# Side-chain changes in a nanobody designed against fatty acid binding protein 9

The target, fatty acid binding protein 9: LPGLAIMIEPFLGTWKLVSSENFEEYMKQLGMSTAARNLAGLAKPRISISVNGDEVNIKTESSFKNTEISFKLGEEFDETTADNRKVKEYAMNKTVSTRIYEKV

The starting nanobody, numbered sequentially rather than by an antibody scheme: QVQLQESGGGLVQAGGSLRLSCAASGTLTSFTIMGWYRQAPGKQREWVAGILGESIIHYADFVKGRFTISRDNAKNTVFLQMNSLKPEDTAVYYCNRLDLTRGPEPAPWGKGTQVTVSS

The predicted pose of the binder on its target:
Amino acid sequence: LPGLAIMIEPFLGTWKLVSSENFEEYMKQLGMSTAARNLAGLAKPRISISVNGDEVNIKTESSFKNTEISFKLGEEFDETTADNRKVKEYAMNKTVSTRIYEKV
Amino acid sequence: QVQLQESGGGLVQAGGSLRLSCAASGTLTSFTIMGWYRQAPGKQREWVAGILGESIIHYADFVKGRFTISRDNAKNTVFLQMNSLKPEDTAVYYCNRLDLTRGPEPAPWGKGTQVTVSS
């Protein structure tokens, strides 16, 4: 799919966290313990995005937490990890954390 | 059929700035790619910048720090701030949208917005 390749290809590869705003307050709003917030705040996650055929793989790796999801392009999937639920609750409380990644 | 609406183009002197806007229909999600592309007469459309979700941002090498992509989820709008414009930036600029979890194809191309940079 030519249109797909031109849009997704720039994002394939590995990405590192370079900017984080309001993350401590965001984690507090999620009810994370002080120990967990300290560990998460020290983490320097990397996000790897790859495509094999029509399957997208997004993997997040850090000293705090590793997650990996795979889905077929165009199929909704359920992001039921703790991150998904915590993000939803956080948005309802109107506090946001902005985290920017840059290609390695 | 959903359309993307580009705006903000115009005529500007070299070294000047323009801010392009792309109004998108529907909610932008963490799995939405928004991209800016450009096409000069007689050339193929080329990628300029893209943002996946709110966090993963990438630029074509020729941008060299001159352009900044951003998005406003409340307005379902993506922007391209273009600074230090050069005559070779003259082109029709298009935005596009790909939802990784909705379908394999991007939204149809819009009409674009003309950017003309005079020396």
């Amino acid at each position: 799919l030519p249109g797909l390749a031109i849009m997704i290809e720039p994002f394939l590869g590995t990405w590192k966290l370079v900017s984080s705003e309001n993350f401590e307050e965001y984690m507090k709003q999620l009810g994370m313990s002080t120990a967990a917030r300290n560990l998460a705040g020290l983490a320097k996650p990397r996000i790897s995005i790859s495509v094999n055929g029509d399957e997208v793989n997004i993997k997040t790796e850090s000293s705090f937490k590793n997650t990996e999801i795979s889905f077929k392009l165009g199929e909704e999937f359920d992001e039921t990890t703790a991150d998904n639920r915590k993000v939803k609750e956080y948005a309802m409380n109107k506090t946001v954390s902005t985290r920017i990644y840059e290609k390695v | 059929q959903v359309q993307l609406q580009e705006s903000g183009g115009g005529l500007v002197q070299a070294g000047g700035s323009l801010r392009l806007s792309c109004a998108a229909s529907g909610t932008l999600t963490s799995f939405t790619i928004m991209g800016w592309y450009r096409q000069a007469p007689g050339k193929q459309r080329e990628w300029v910048a893209g943002i996946l979700g709110e966090s993963i941002i990438h630029y074509a090498d020729f941008v060299k720090g001159r352009f900044t992509i951003s998005r406003d989820n409340a307005k379902n709008t993506v922007f391209l701030q273009m600074n230090s414009l050069k005559p070779e930036d003259t082109a029709v600029y298009y935005c596009n949208r790909l939802d990784l979890t909705r379908g394999p194809e991007p939204a149809p191309w819009g009409k674009g917005t003309q950017v003309t940079v005079s020396s």

Every structure and outcome here came from prediction, and none was measured.

## Arg102Trp

Arg102Trp, in CDR3, scored about level with the starting design, which remained the incumbent, the best design so far. The arginine had only grazed the target's Gly74, whereas tryptophan rested against its Glu76. A large ring beside that acidic residue brought no evident benefit.

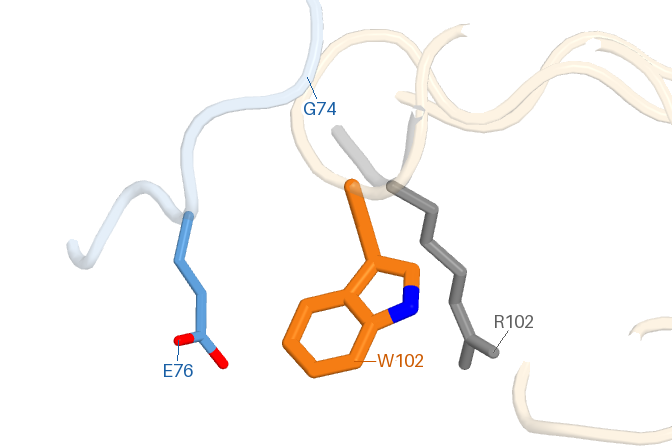
Arg102Trp near Gly74 and Glu76, with the old side chain gray, the new one orange and these target residues blue. Here and below, any dashes link polar atoms that lie close in one sampled model; the description keeps to bonds found in a majority of the models.

## Gly103Asp

Next door, Gly103Asp also scored on a par with the incumbent and was not kept. Aspartate gave up glycine's faint contact with the target's Gly74 and found no lasting partner. Elsewhere, binder Pro104 settled against Gly74, while binder Phe31 lost the target's Glu79.

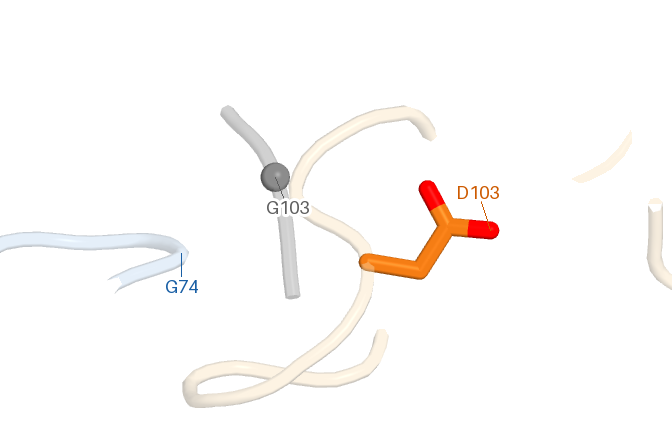
Gly103Asp beside the target's Gly74.

## Phe31Met

Phe31Met, in CDR1, scored neither above nor below the incumbent, so phenylalanine stayed. Its ring had lain across the target's Ile58, Ile69, Phe71, Phe77 and Glu79, a mostly hydrophobic patch. Methionine reached only Ile58 and Phe71, suggesting that a nonpolar side chain could serve here without being aromatic.

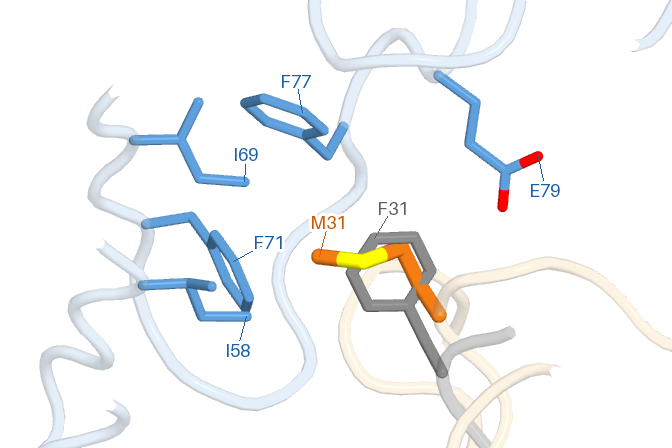
Phe31Met with the target's Ile58, Ile69, Phe71, Phe77 and Glu79.

## Pro104Trp

The CDR3 change Pro104Trp roughly tied with the incumbent and was set aside. Proline had leaned on the target's Leu1, while tryptophan merely brushed its Gly74. Binder Thr101 also lost a backbone hydrogen bond to the target's Glu76, so neither lost contact seemed essential.

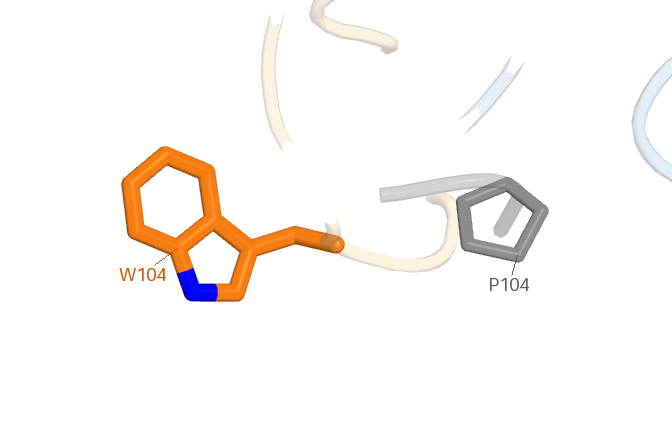
Pro104Trp, with the old binder laid onto the new pose and no target residue close enough to draw.

## Arg102Ser

With Arg102Ser, the variant again scored alongside the incumbent, which stood. Serine only skimmed the target's Gly74 and Glu76. Since arginine, tryptophan and serine fared alike, this CDR3 position appeared to care little about size or charge at this stage.

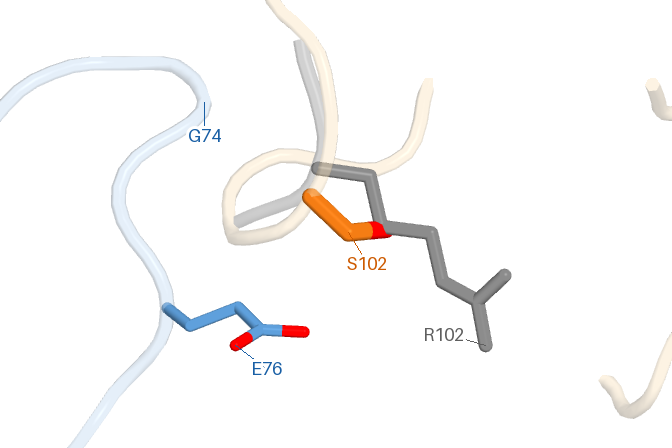
Arg102Ser near the target's Gly74 and Glu76.

## Gly103Glu

Gly103Glu scored above the incumbent and replaced it. Like glycine, glutamate hardly met the target's Gly74, so its own contacts did not explain the gain. Other CDR3 contacts shifted: binder Leu98 reached the target's Ile8, and binder Asn96 and Pro106 reached its Pro2. Meanwhile, Pro106 left the target's Gly3 and binder Phe31 left its Glu79. The loop may have settled differently, but charge alone seemed an unlikely cause, since aspartate had not helped.

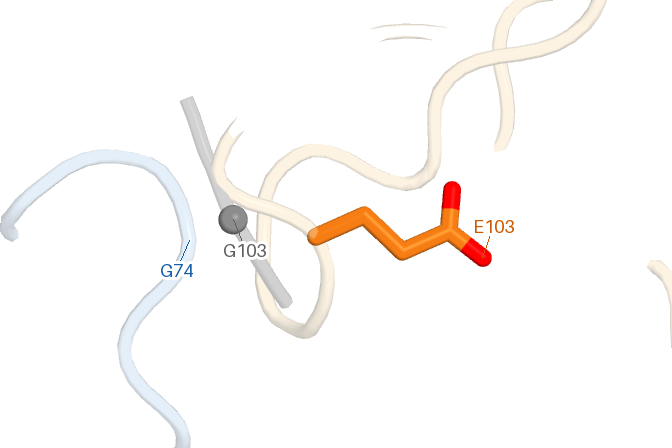
Gly103Glu beside the target's Gly74.

## Ile56Leu

In CDR2, Ile56Leu lifted the variant above the incumbent and was carried forward. Both side chains met the target's Trp15 and Ile47, but leucine traded its Phe11 for Ile49 and Tyr101. Leucine branches one carbon farther from the backbone, which may have suited this hydrophobic surface on the target's strands. The gain came even though binder Asn96 lost the target's Pro2.

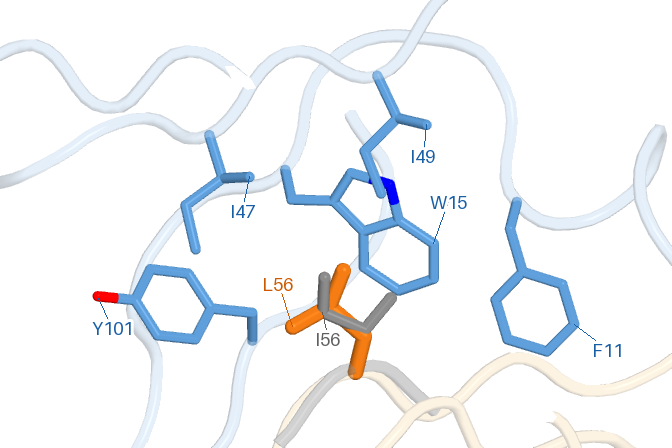
Ile56Leu among the target's Phe11, Trp15, Ile47, Ile49 and Tyr101.

## Leu56Ile, His58Asp, Arg102Lys and Pro104Gly

Together, Leu56Ile, His58Asp, Arg102Lys and Pro104Gly scored below the incumbent and were dropped. In CDR2, Ile56 gave up the target's Ile49 and Tyr101 for Phe11. Asp58 kept the target's Pro10 and Trp15 but lost its Lys103, despite their opposite charges. In CDR3, Lys102 lost the target's Glu76 and Gly104 had no stable partner. Undoing the helpful leucine probably contributed, though no change was isolated.

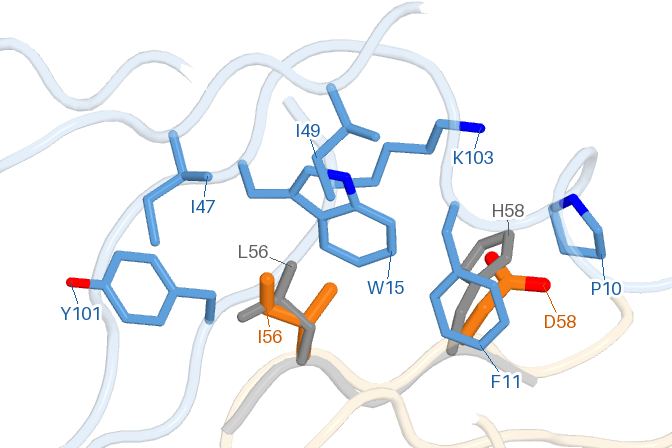
Leu56Ile and His58Asp with the target's Pro10, Phe11, Trp15, Ile47, Ile49, Tyr101 and Lys103.

## Ser55Lys, Leu56Asn, Arg102Lys and Pro106Ile

The variant with Ser55Lys, Leu56Asn, Arg102Lys and Pro106Ile fell far below the incumbent and was discarded. It could not be placed reliably on the target, leaving only the old contacts as clues. Binder Ser55 had hydrogen-bonded to the target's backbone at Arg99 and Tyr101, and binder Pro106 had rested on its Gly3, Leu4 and Met7. Disturbing these, or putting polar asparagine in Leu56's hydrophobic site, could each have hurt.

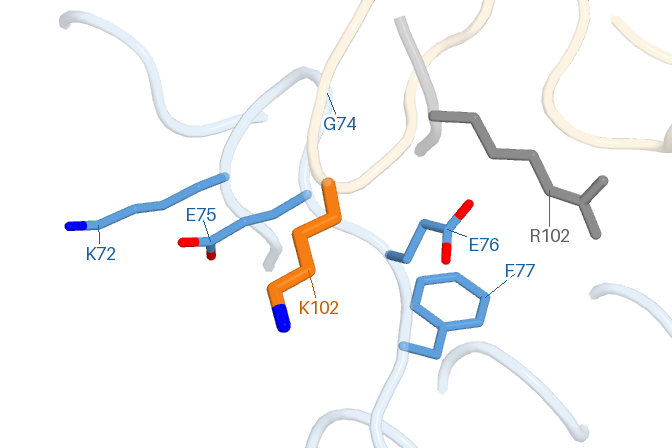
Arg102Lys laid onto the earlier design's pose, near the target's Lys72, Gly74, Glu75, Glu76 and Phe77.

## Phe31Leu, Ile57Pro, His58Glu and Thr101Ile

Combining Phe31Leu, Ile57Pro, His58Glu and Thr101Ile scored above the incumbent, and all four were kept. Binder Leu31 held the target's Ile69, Phe71 and Tyr90, gaining Ala91 while releasing Ile58, Phe77 and Val87. Binder Ile101, more hydrophobic than threonine, covered Phe71, Phe77 and Val87. Nearby, binder Thr29 met Ala91, and binder Ser30 formed a backbone hydrogen bond with it.

In CDR2, Glu58 made a salt bridge with the target's Lys103. Pro57 stayed against the target's Ile100 but lost a backbone hydrogen bond to its Tyr101, consistent with proline having no amide hydrogen. CDR3 also lost backbone bonds to the target's Gly74 and Glu76. The new interactions apparently outweighed these losses, but the credit belonged to the set.

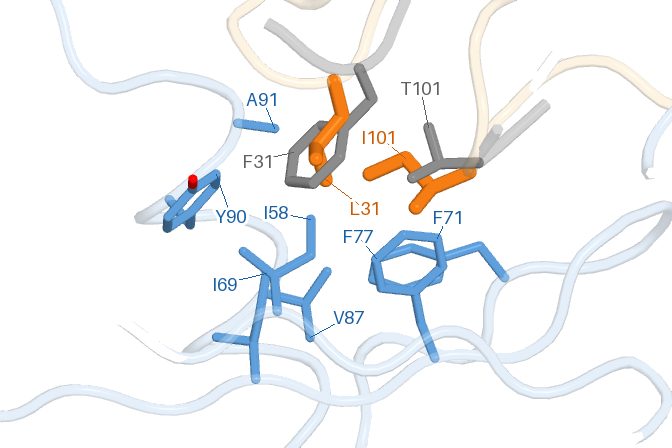
Phe31Leu and Thr101Ile with the target's Ile58, Ile69, Phe71, Phe77, Val87, Tyr90 and Ala91.

## Leu56Met, Leu98Asp, Leu100Val and Pro104Ser

Leu56Met, Leu98Asp, Leu100Val and Pro104Ser left the variant far below the incumbent and were rejected. No dependable complex emerged. In the incumbent, binder Leu98 had lain against the target's Leu4 and Met7, and binder Leu100 against its Ile8, Phe71 and Leu73. Burying aspartate on such a greasy surface is usually costly, and valine has less reach than leucine, though the other changes may have shared the blame.

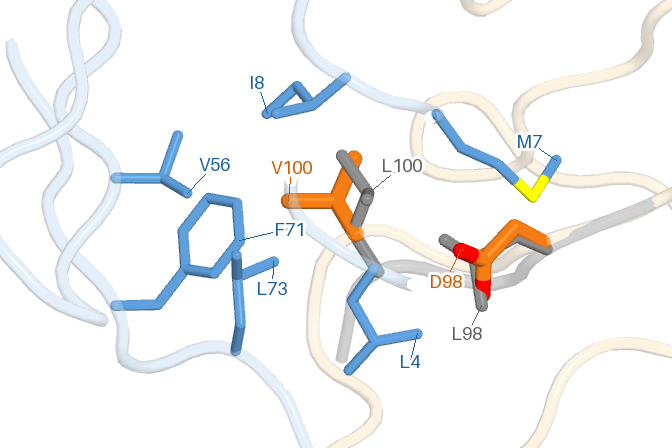
Leu100Val and Leu98Asp laid onto the earlier design's pose, with the target's Leu4, Met7, Ile8, Val56, Phe71 and Leu73.

## Leu56Glu

On its own, Leu56Glu scored far below the incumbent, so leucine stayed. It had nestled against the target's Trp15 and Tyr101, whereas the glutamate variant had no trustworthy placement. The likely reason was the cost of stripping water from a charged group to seat it against aromatic rings.

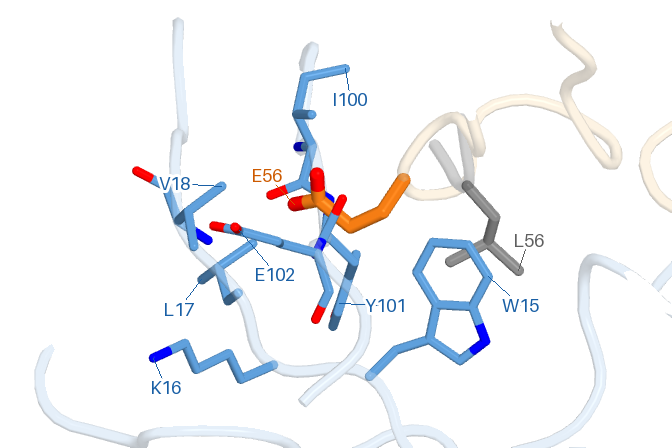
Leu56Glu laid onto the earlier design's pose, near target residues including Trp15, Ile100, Tyr101 and Glu102.

## Asn96Phe

At the base of CDR3, Asn96Phe scored about even with the incumbent and was not adopted. Phenylalanine turned a glancing contact with the target's Met7 into a close one, but binder Ile33 lost that same methionine. One contact may simply have replaced the other.

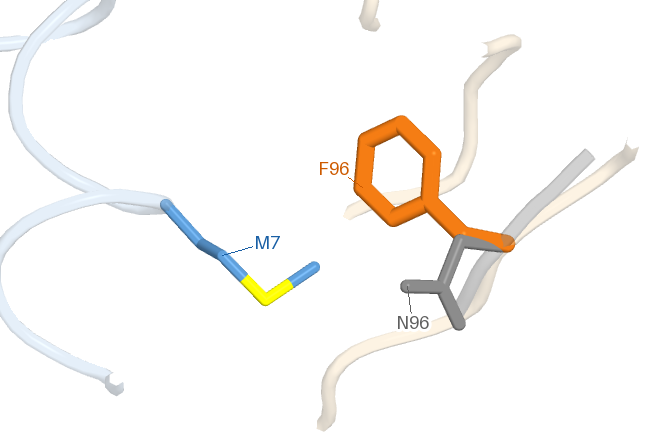
Asn96Phe beside the target's Met7.

## Leu56Ile, Glu58Asn, Ile101Thr and Pro104Gly

The combination of Leu56Ile, Glu58Asn, Ile101Thr and Pro104Gly came in below the incumbent and went no further. Binder Asn58 hydrogen-bonded to the backbone of the target's Pro10 but lacked the salt bridge to its Lys103. Binder Thr101 lost the target's Phe77 and Val87 and scarcely reached Phe71, while binder Ser30 let go of Tyr90 and Ala91. Those losses plausibly added to the cost of reverting position 56.

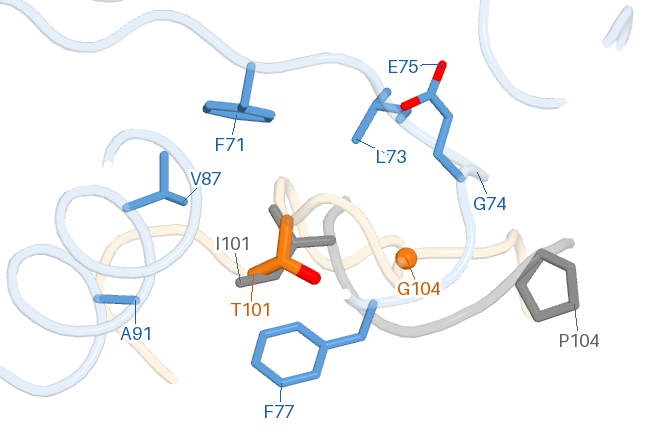
Ile101Thr and Pro104Gly with target residues including Phe71, Gly74, Phe77 and Val87.

## Glu54Asp, Leu56Ile, Pro57Ile and Arg102Thr

Glu54Asp, Leu56Ile, Pro57Ile and Arg102Thr scored below the incumbent, which held its place. Contacts at binder positions 54 and 57 hardly changed. However, Ile56 traded the target's Tyr101 for Ile47, and binder Ser55 lost its hydrogen bond to the target's Arg99 backbone. Binder Arg102 had by now formed a salt bridge with the target's Glu79, albeit near its like-charged Lys88, and threonine made no lasting contact. Any of these losses could have mattered.

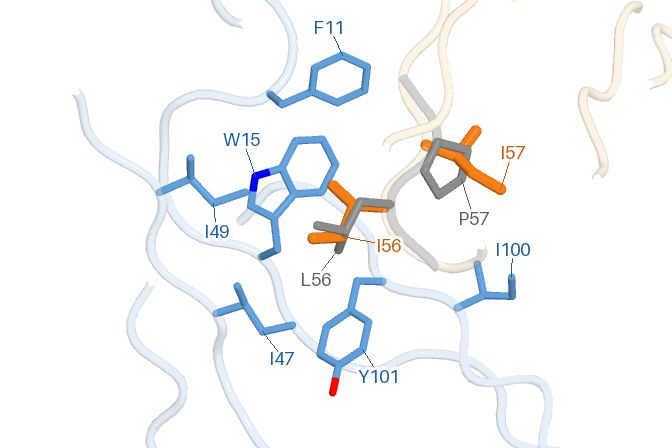
Leu56Ile and Pro57Ile with the target's Phe11, Trp15, Ile47, Ile49, Ile100 and Tyr101.

## Gly50Val, Leu56Trp, Glu103Gln and Pro104His

With Gly50Val, Leu56Trp, Glu103Gln and Pro104His, the variant landed far below the incumbent and was dropped. Its position on the target was too uncertain to read. Binder Gly50 had sat just within reach of the target's Phe11, and Leu56 against its Trp15 and Tyr101, so enlarging both may have crowded the interface. The earlier benefit of binder Glu103 may also have been lost.

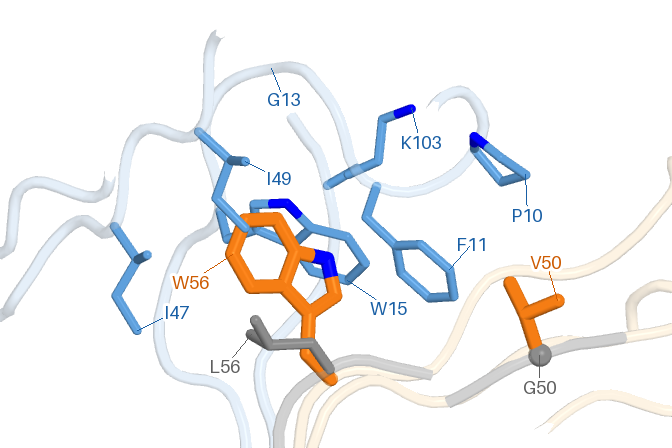
Leu56Trp and Gly50Val laid onto the earlier design's pose, near target residues including Pro10, Phe11, Trp15 and Ile47.

## Thr29Tyr, Leu31Ile, Gly50Pro and Ser55Arg

Thr29Tyr, Leu31Ile, Gly50Pro and Ser55Arg also scored far below the incumbent and were not kept. No convincing arrangement was predicted. The CDR1 changes altered residues that had met the target's Ala91, and proline may have strained the binder's backbone. Arginine replaced a small serine bonded to the target's backbone, echoing Ser55Lys, but neither change at position 55 was tested alone.

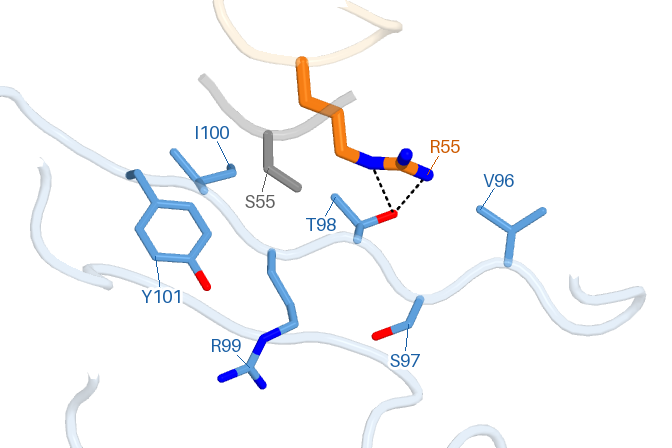
Ser55Arg beside the target's Val96, Ser97, Thr98, Arg99, Ile100 and Tyr101.

## Leu52Ile

The CDR2 change Leu52Ile scored below the incumbent, and leucine was retained. Both isomers rested on the target's Phe11, and the variant even added hydrogen bonds elsewhere, to the target's backbone at Tyr90 and Gly74. The contacts did not explain the decline.

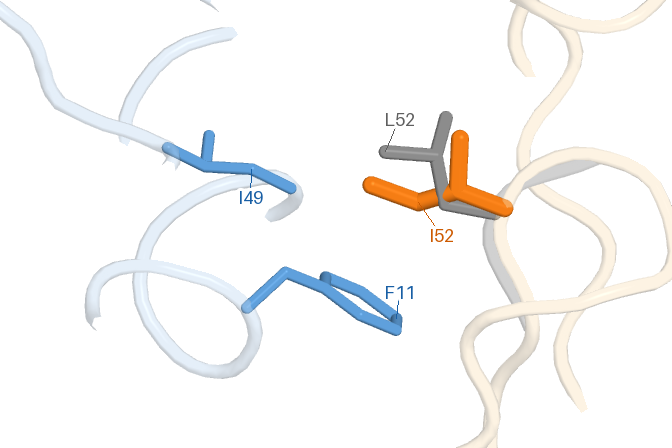
Leu52Ile with the target's Phe11 and Ile49.

## The final design and what the target wants

The best design carried Phe31Leu, Ile56Leu, Ile57Pro, His58Glu, Thr101Ile and Gly103Glu. It scored far above the start, with moderate confidence in its predicted interface.

Its sequence: QVQLQESGGGLVQAGGSLRLSCAASGTLTSLTIMGWYRQAPGKQREWVAGILGESLPEYADFVKGRFTISRDNAKNTVFLQMNSLKPEDTAVYYCNRLDLIREPEPAPWGKGTQVTVSS

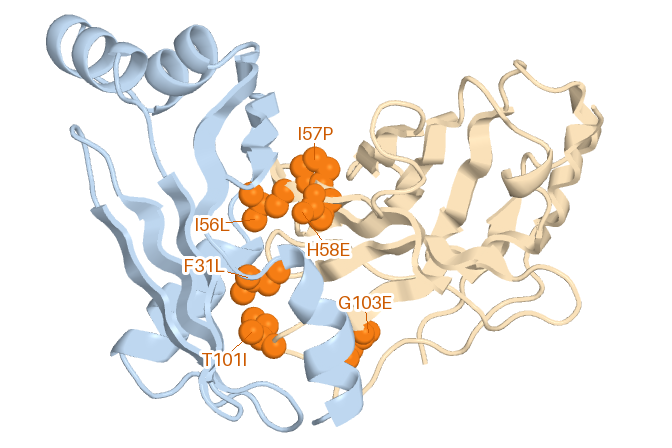
The final complex, with the target pale blue, the binder pale orange and side chains that differ from the start as orange spheres.

The predictions favored medium-sized hydrophobic side chains across the binder's loops. Leu31, Leu100 and Ile101 surrounded the target's Phe71, while binder Ile33, Trp47, Leu52, Leu98 and Pro106 covered the target's helical stretch from Leu4 to Phe11. Shape mattered too: in single changes, leucine beat isoleucine both at position 52 and at position 56, which faced the target's Trp15 and Tyr101.

Around that core, the favored design used binder Ser30 and Ser55 to hydrogen-bond with the target's backbone. It paired binder Glu58 with the target's Lys103 and binder Arg102 with its Glu79, though neither salt bridge was tested alone. Glutamate was also preferred at binder position 103, despite having no steady partner.

The predictions argued most clearly against negative charge at binder position 56. More tentatively, because the changes came in groups, they disfavored charge at 98, long basic side chains at 55 and replacing the glycine at 50. Extra aromatic bulk at 96, 102 or 104 brought no predicted gain.